# Designing a minibinder against a bacterial phosphoesterase

The target is a bacterial phosphoesterase.

Target sequence: MTRIGLLSDTHGYLDDRIAHHLRDCDEIWHAGDFGDARVVDELQSLAPRFRGVYGNIDGTDVRRTQPLVQNFEVEGLRVLMTHIGGYPGHYAPAARPLLAAAQPGLFITGHSHILRVMPDKKLGLLHLNPGAAGRHGFHQVRTLLRFGIEAGKVVDLQAVELGKRAG

Starting binder sequence: QEEEYFIDLELLMKAARKELGIEGKELTLTINVENFTPETMRKFAKNPFATAKELGIKFEYDDEEEEQ

A model of the two together, with the target as the first chain:
Amino acid sequence: MTRIGLLSDTHGYLDDRIAHHLRDCDEIWHAGDFGDARVVDELQSLAPRFRGVYGNIDGTDVRRTQPLVQNFEVEGLRVLMTHIGGYPGHYAPAARPLLAAAQPGLFITGHSHILRVMPDKKLGLLHLNPGAAGRHGFHQVRTLLRFGIEAGKVVDLQAVELGKRAG
Amino acid sequence: QEEEYFIDLELLMKAARKELGIEGKELTLTINVENFTPETMRKFAKNPFATAKELGIKFEYDDEEEEQ
Repeated sequence: MTRIGLLSDTHGYLDDRIAHHLRDCDEIWHAGDFGDARVVDELQSLAPRFRGVYGNIDGTDVRRTQPLVQNFEVEGLRVLMTHIGGYPGHYAPAARPLLAAAQPGLFITGHSHILRVMPDKKLGLLHLNPGAAGRHGFHQVRTLLRFGIEAGKVVDLQAVELGKRAG
Repeated sequence: QEEEYFIDLELLMKAARKELGIEGKELTLTINVENFTPETMRKFAKNPFATAKELGIKFEYDDEEEEQ
């Protein structure tokens, strides 16, 4: 089983609460809008493998090392990740040819800041959006996902809603 | 066919915090996506917390970071 920590939309913000949930993962995946290349560097240091895609706010400092799309396989599961992709029933125009070509079992996006776990029976995939892990504000909810991949399936899916720090 | 079936997890977490009295604390939900059916999704829309318990969604909260 490969353990995955999945986050998105950090917008330049990474704290000890995020790091705590990611440091025991085999891989960390970031679905875009890093906000700062230092976020890339810090996340790369937390796990043996890191996979990221750039988002719409990311500048050349992030885009130099992070592609627009990730298409890869882990334990028999085909994964497609891109920042702006929509969700089942409402896929973005740019995502449709990518989905057709990759035929993934797991499709990951960010961008909307909305935590989503949605099966798509028509395409035979699971869609995940980890929500926004960064952006600190008095109305903002911060989230991330953790899960395992085993025998071509997502297992032990955990949705973490980060609380406020003490004080 | 079925077009969109999902659990609104943000709504569920909000309801859970209210029921459990855990404002400001970190909340972790463990989810089995195999239980996501059209029927269970319709029940979820009416009563998120009760339906989540029927689906076996586990709720954990802690003041400290989770460790292994």

Every structure and effect described here is predicted by computation rather than measured.

## The paired strand and its flanking loops

Step 1. Should the binder carry T28S+E65D+E67N, its affinity for the target is predicted to fall. Binder T28, in the first strand, lies against target Q158 and V160, whereas serine keeps only V160. Binder positions 65 and 67 make no lasting contact. Threonine's methyl group may aid both packing and strand shape, although the mutations are not separated. The starting design remains the incumbent, the best design so far, from which each variant is made and against which it is judged.

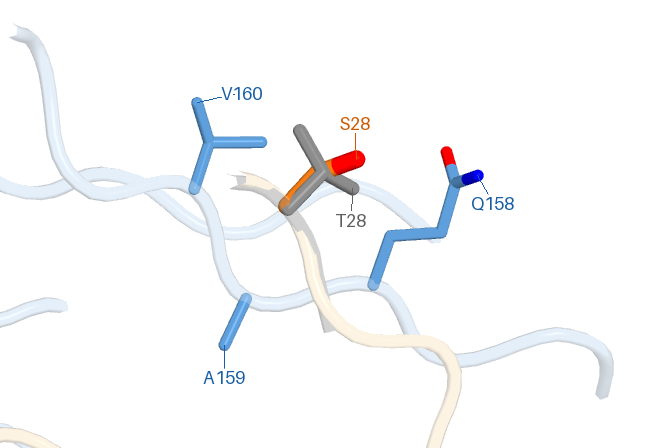
T28S beside target Q158, A159 and V160, with the old side chain gray, the new one orange and target residues blue. Only one of the repeated predictions is pictured each time, with dashes for its possible hydrogen bonds; only those that persist from model to model count as bonds in the text.

Step 2. The F6Y+E26L+D62E variant, modelled in complex with the target, appears to bind more strongly and becomes the incumbent. Binder position 26 gives up a salt bridge to target R17 and a hydrogen bond to H21, and the new leucine rests against target R17, E161, L162 and G163. Binder E62, longer than the aspartate it replaces, now forms a salt bridge with target R17. Binder Y6 meets target M118 as phenylalanine did. The gain may come from adding nonpolar packing while another residue takes over the charge pairing.

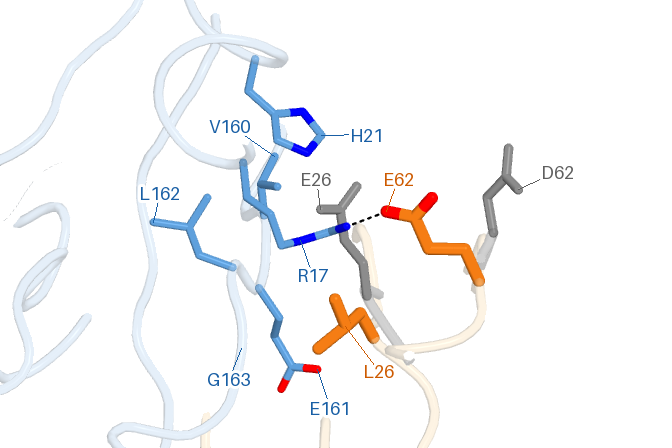
E26L and D62E with target R17, H21 and V160 through G163.

Step 3. For Y5K+E34D+M41L, the predicted effect on binding is about neutral. Binder Y5 loses its contact with target K121, binder E34 loses a faint one with target K153, and position 41 stays off the interface. These loop contacts seem dispensable, and the incumbent stands.

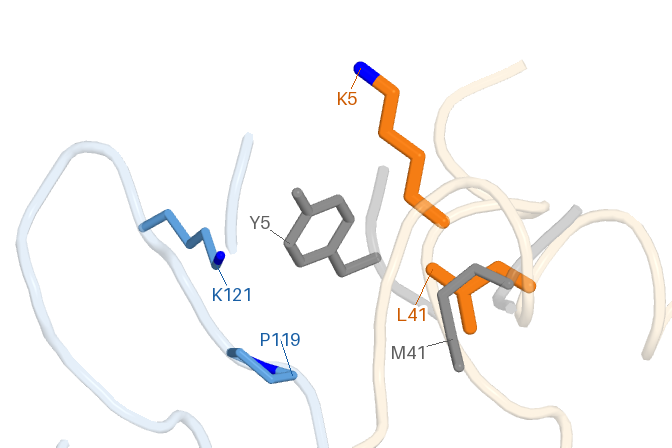
Y5K and M41L, shown with target P119 and K121.

Step 4. With R17K+L27R+F36L, predicted affinity falls sharply, and the incumbent is kept. In the incumbent, binder R17 forms a salt bridge with target E161, binder L27 pairs with the backbone of that same residue, and binder F36 covers target V117 and P119. The variant cannot be placed reliably on the target, so there are no new contacts to show which mutation is responsible.

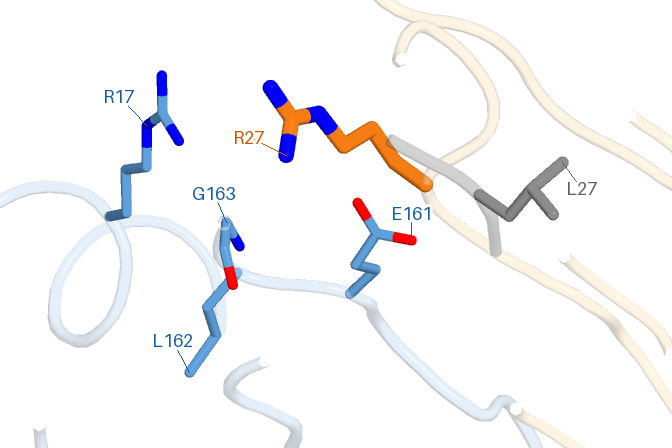
L27R, shown with target R17, E161, L162 and G163.

Step 5. Modelled with the target, the I7V+T28E variant seems a weaker binder and is set aside. Binder position 7 loses a glancing contact with target V117, and position 28 shifts from target Q158 to V160. As in step 1, replacing threonine removes the Q158 contact, which suggests that T28 suits this strand.

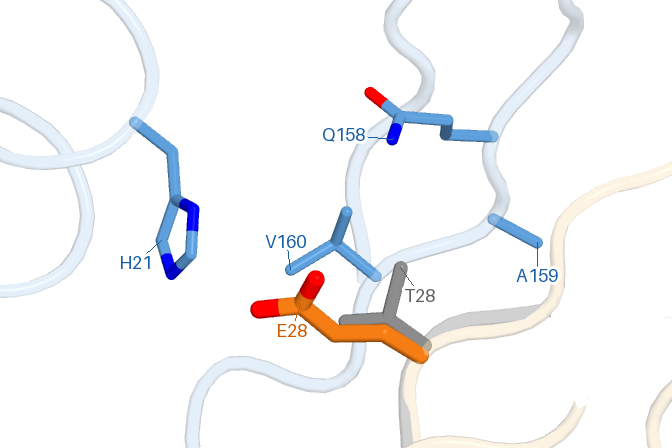
T28E with target H21, Q158, A159 and V160.

## The first helix and the neighboring strand

Step 6. The computed effect of E10I+A15V is favorable for binding, and both mutations enter the incumbent. Binder E10 only grazes target H113, but isoleucine settles against target L115 and V141. Nearby, binder K14 gains a hydrogen bond to target Q140. Covering a hydrophobic patch with a nonpolar side chain is the likely benefit, although V15, which makes no steady contact, could act indirectly.

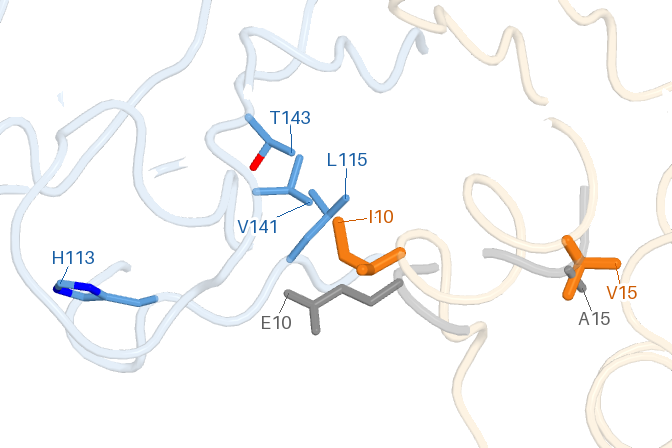
E10I and A15V with target H113, L115, V141 and T143.

Step 7. Should the binder carry L26D+I31D+P38M, its affinity is expected to drop steeply. No dependable bound arrangement emerges, and the incumbent stays. Binder L26 normally lies against target R17, E161 and L162, binder I31 pairs with the backbone of target L157, and P38 is off the interface. Aspartate is charged and a poor strand former, so placing it at both ends of the strand may undo the pairing.

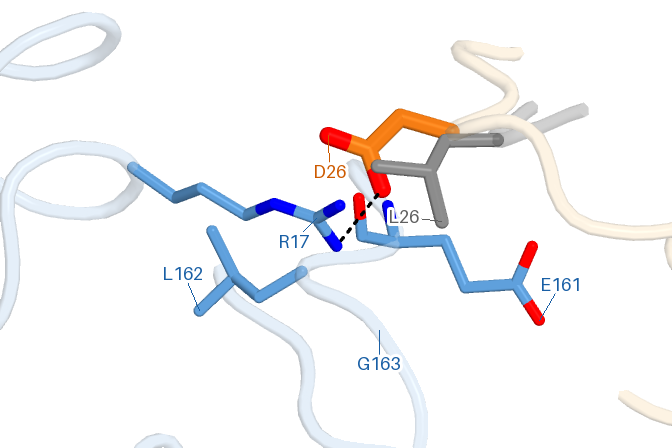
L26D, shown with target R17, E161, L162 and G163.

Step 8. The E4R+M13L+R17V variant is modelled as a weaker binder and is not retained. Binder M13 spans target A159 and E161, while the branched leucine hardly reaches E161. Binder V17 cannot form the salt bridge to E161, and R4 loses a light touch on target M118. The salt bridge from binder E34 to target K153 also disappears. A looser hold by the helix around E161 is a plausible cause.

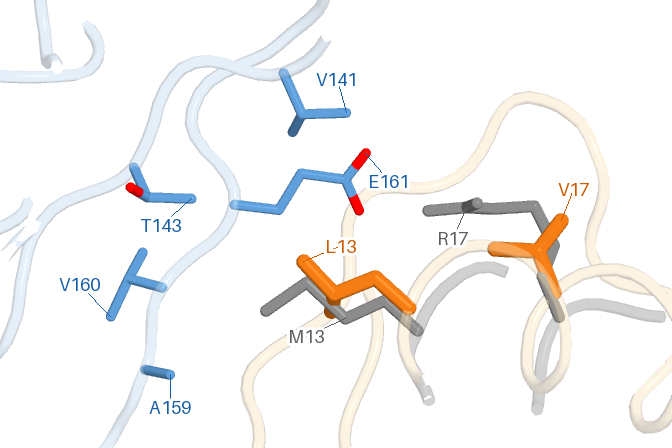
M13L and R17V with target V141, T143 and A159 through E161.

## The surface around target R17 and H21

Step 9. For Y6F+L26D+F36M, the predicted effect on binding is unfavorable, so the incumbent holds. Binder F6 still meets target M118, and binder M36 still meets target V117 and P119. Binder D26 gains a salt bridge to target R17 and hydrogen bonds to H21 and the G163 backbone, but no longer lies against E161. Binder K14 loses its bond to target Q140, and binder L27 loses a bond to E161. New polar contacts may fail to repay the cost of stripping water from a charged group.

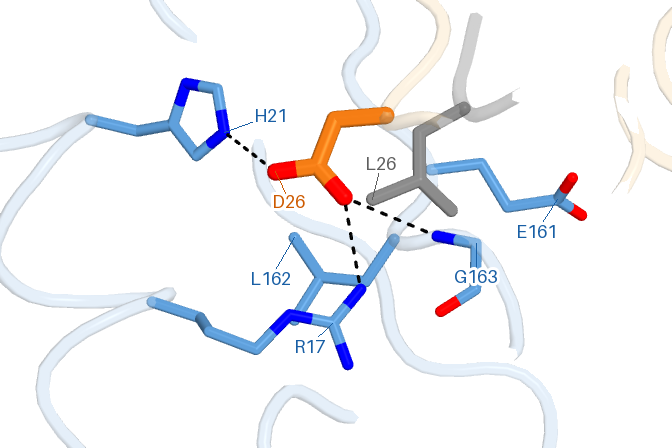
L26D among target R17, H21, E161, L162 and G163.

Step 10. If the binder carries L26D+E62D, its predicted affinity falls, and the incumbent is unchanged. Binder D26 repeats the contacts of step 9, and the same K14 and L27 bonds are lost. The shorter binder D62 trades its salt bridge with target R17 for a hydrogen bond to H20. Every variant containing D26 has fared worse, which implicates it even though it never appears alone.

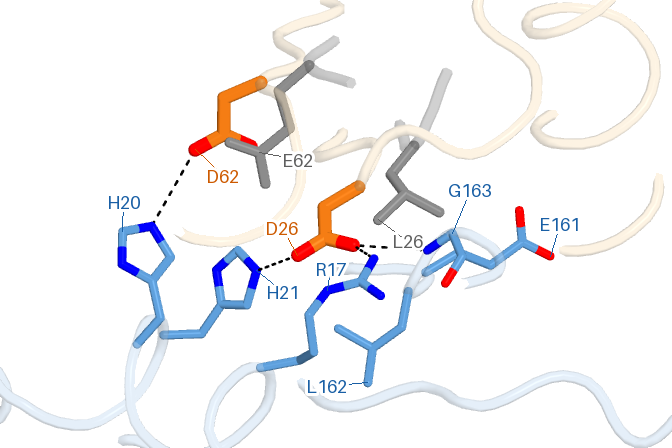
L26D and E62D with target R17, H20, H21 and E161 through G163.

Step 11. The Y5F+T37Y+E62Q variant, as modelled, seems no different as a binder and does not displace the incumbent. Binder Q62 loses the salt bridge and merely brushes target R17 and H21. Binder F5 reaches target K121, binder Y6 gains target R116, and Y37 makes no steady contact. Either the salt bridge contributes little or the new loop contacts offset its loss.

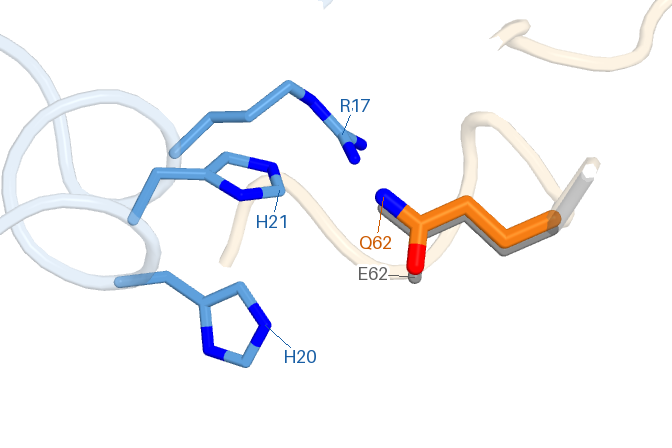
E62Q with target R17, H20 and H21.

## Target E161 and the outer loops

Step 12. The computed effect of E4P+R17I+L26V is unfavorable for binding, leaving the incumbent in place. Binder I17 forfeits the salt bridge to target E161, and of leucine's partners the shorter V26 retains only target L162. Hydrogen bonds from binder K14 and L27 are lost again. A new contact between binder P4 and target P88 apparently does not compensate.

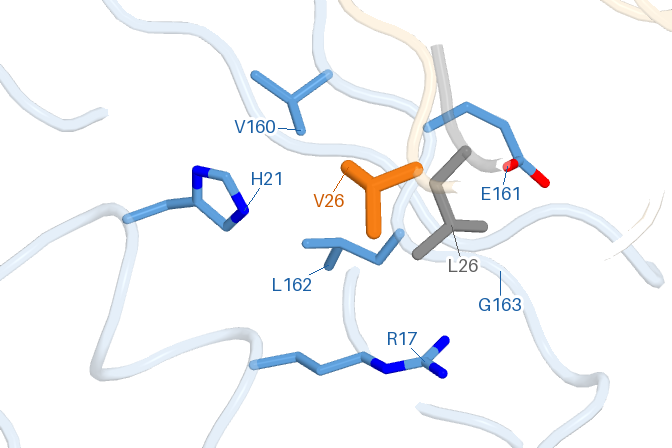
L26V with target R17, H21 and V160 through G163.

Step 13. Should the binder carry E4Y+K14T+L27W, its affinity is predicted to decline, so the incumbent remains. Binder Y4 gains contacts with target P88, G89 and D120, and binder W27 preserves the backbone bonds to target E161. Binder T14, however, no longer reaches target Q140. That lost hydrogen bond, or the bulk of tryptophan, may outweigh the added loop contacts.

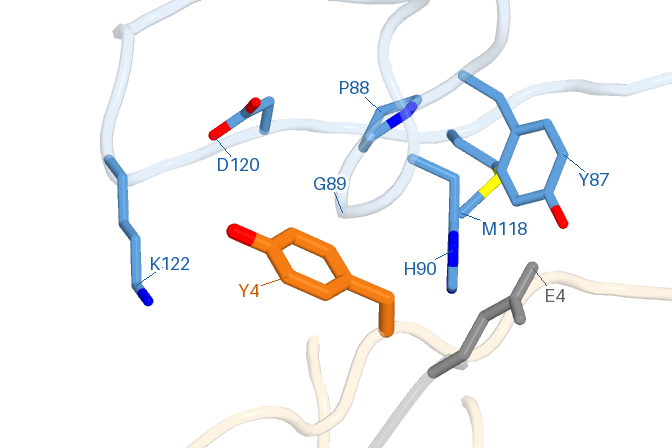
E4Y with target Y87 through H90, M118, D120 and K122.

Step 14. Modelled in the complex, the R17A+L26A+T37N variant seems to bind about as well as the incumbent, which is kept. Binder A17 loses the salt bridge to target E161, and binder A26 only skims target R17 and E161. Position 37 stays off the interface, while binder Y6 gains target R116. The contacts do not readily explain this tolerance, which cautions against blaming steps 8 and 12 on the E161 salt bridge alone.

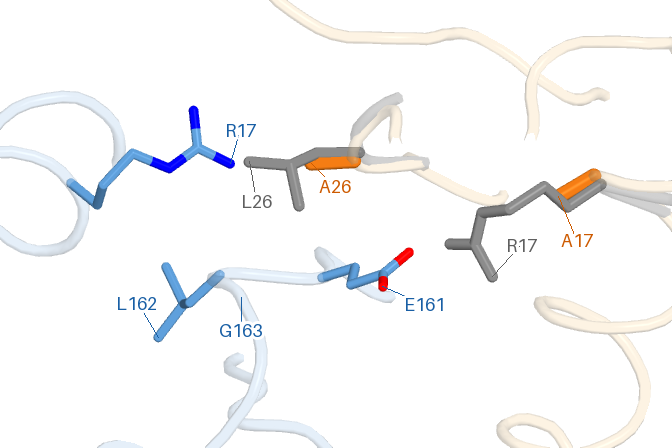
Binder mutations L26A and R17A with target R17, E161, L162 and G163.

Step 15. For E4Q+L9V+L27V, the expected effect on binding is unfavorable, and the variant is dropped. Binder L9 touches target L115 and V117, whereas valine reaches only L115. Binder V27 keeps the backbone bonds to target E161, and position 4 exchanges one faint contact for another. Reduced hydrophobic coverage at position 9 is the most visible explanation, though V27 could also alter the binder's own packing.

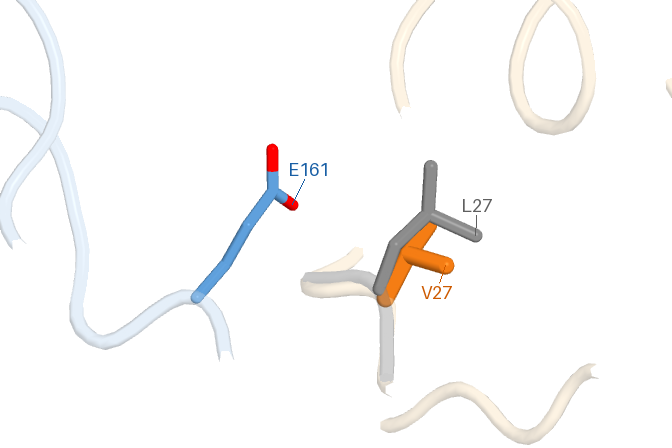
L27V beside target E161.

Step 16. With L26I+V33F+E34D, affinity is predicted to fall greatly, and the incumbent stands. Binder F33 adds target V117 and L157 to valine's contact with L126, binder I26 retains only target E161, and binder D34 loses the salt bridge to target K153. Because E34D is tolerated in step 3, suspicion falls on the other mutations. The large ring may crowd the end of the paired strand, or isoleucine's branching may fit poorly.

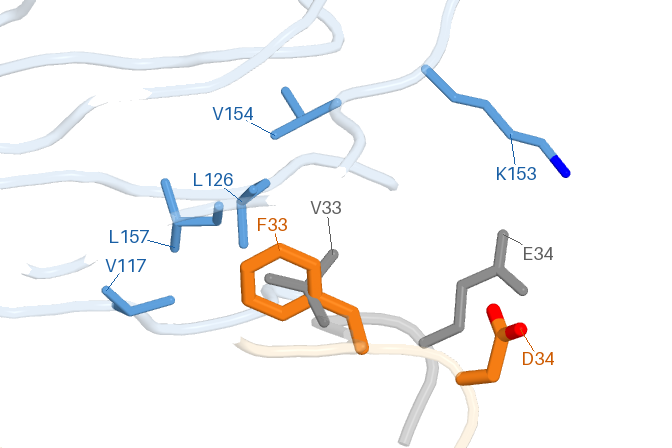
V33F and E34D with target V117, L126, K153, V154 and L157.

Step 17. The R17K+L55I+E67N variant is modelled as a stronger binder and becomes the incumbent. Binder K17 keeps the salt bridge to target E161, and positions 55 and 67 have no steady target contact before or after, so the contacts leave the gain unexplained. The result does suggest that L27R or F36L, rather than R17K, drives the loss in step 4.

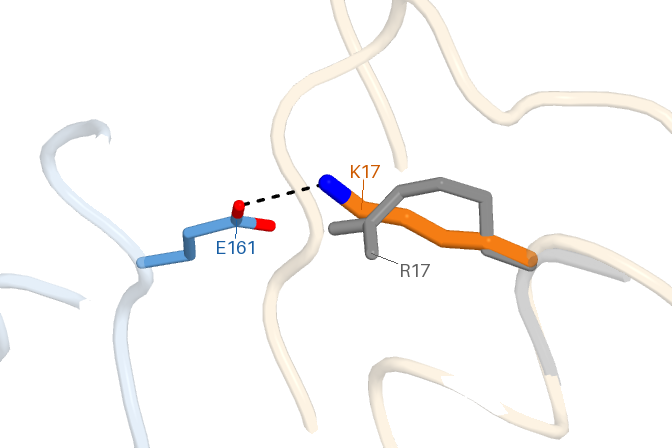
Binder mutation R17K beside target E161.

Step 18. For E34D+M41L+A45P, the computed effect on binding is about neutral, and the incumbent is retained. Binder E34 has no steady contact in this incumbent, while D34 forms a salt bridge to target K153. Binder positions 41 and 45, in the second helix, stay off the interface. The K153 bridge comes and goes among the models and probably matters little.

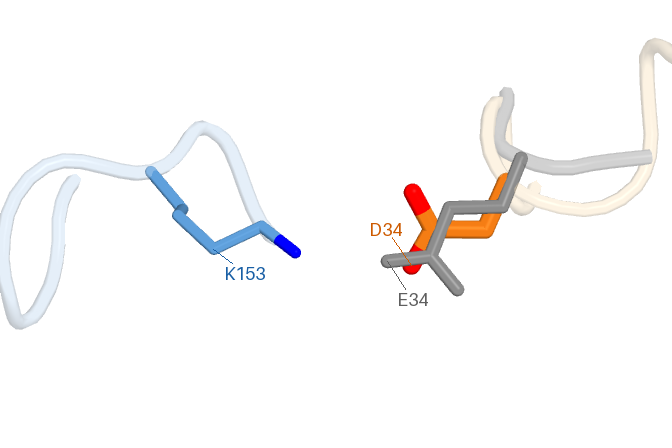
E34D beside target K153.

## The whole interface

The best design overall comes from step 17 and carries F6Y+E10I+A15V+R17K+E26L+L55I+D62E+E67N. It is predicted to bind far better than the starting design, and its interface is modelled with confidence.

Final binder sequence: QEEEYYIDLILLMKVAKKELGIEGKLLTLTINVENFTPETMRKFAKNPFATAKEIGIKFEYEDEEENQ

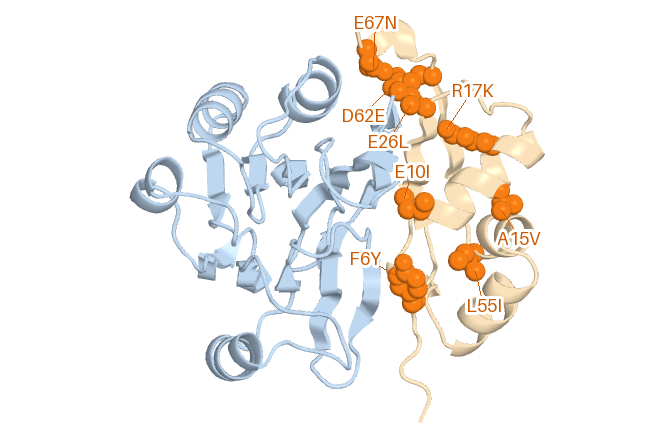
The final complex, with the target pale blue, the binder pale orange and side chains that differ from the start as orange spheres.

The predictions favor a binder strand whose L27, L29 and I31 pair through the backbone with target E161, A159 and L157, with threonine at position 28 beside target Q158. They also favor a nonpolar helix face, with binder L9 and I10 over target L115, V117 and V141, and binder M13 against target A159 and E161. Binder K14 and K17 supply polar links to target Q140 and E161, and leucine suits binder position 26, although one variant tolerates alanine at both 17 and 26. In the loops, the favored binder has aromatic residues at 6 and 36 over target R116 through P119, and a compact valine at 33 against target L126.

The predictions disfavor variants that put new charges in the paired strand, especially aspartate at 26, and those that replace L27, shorten the side chains at 9, 13 or 14, or enlarge the one at 33. Each warning is inferred from combined mutations. Preserving the strand pairing and covering the adjacent hydrophobic patch appear more useful than adding salt bridges at the rim.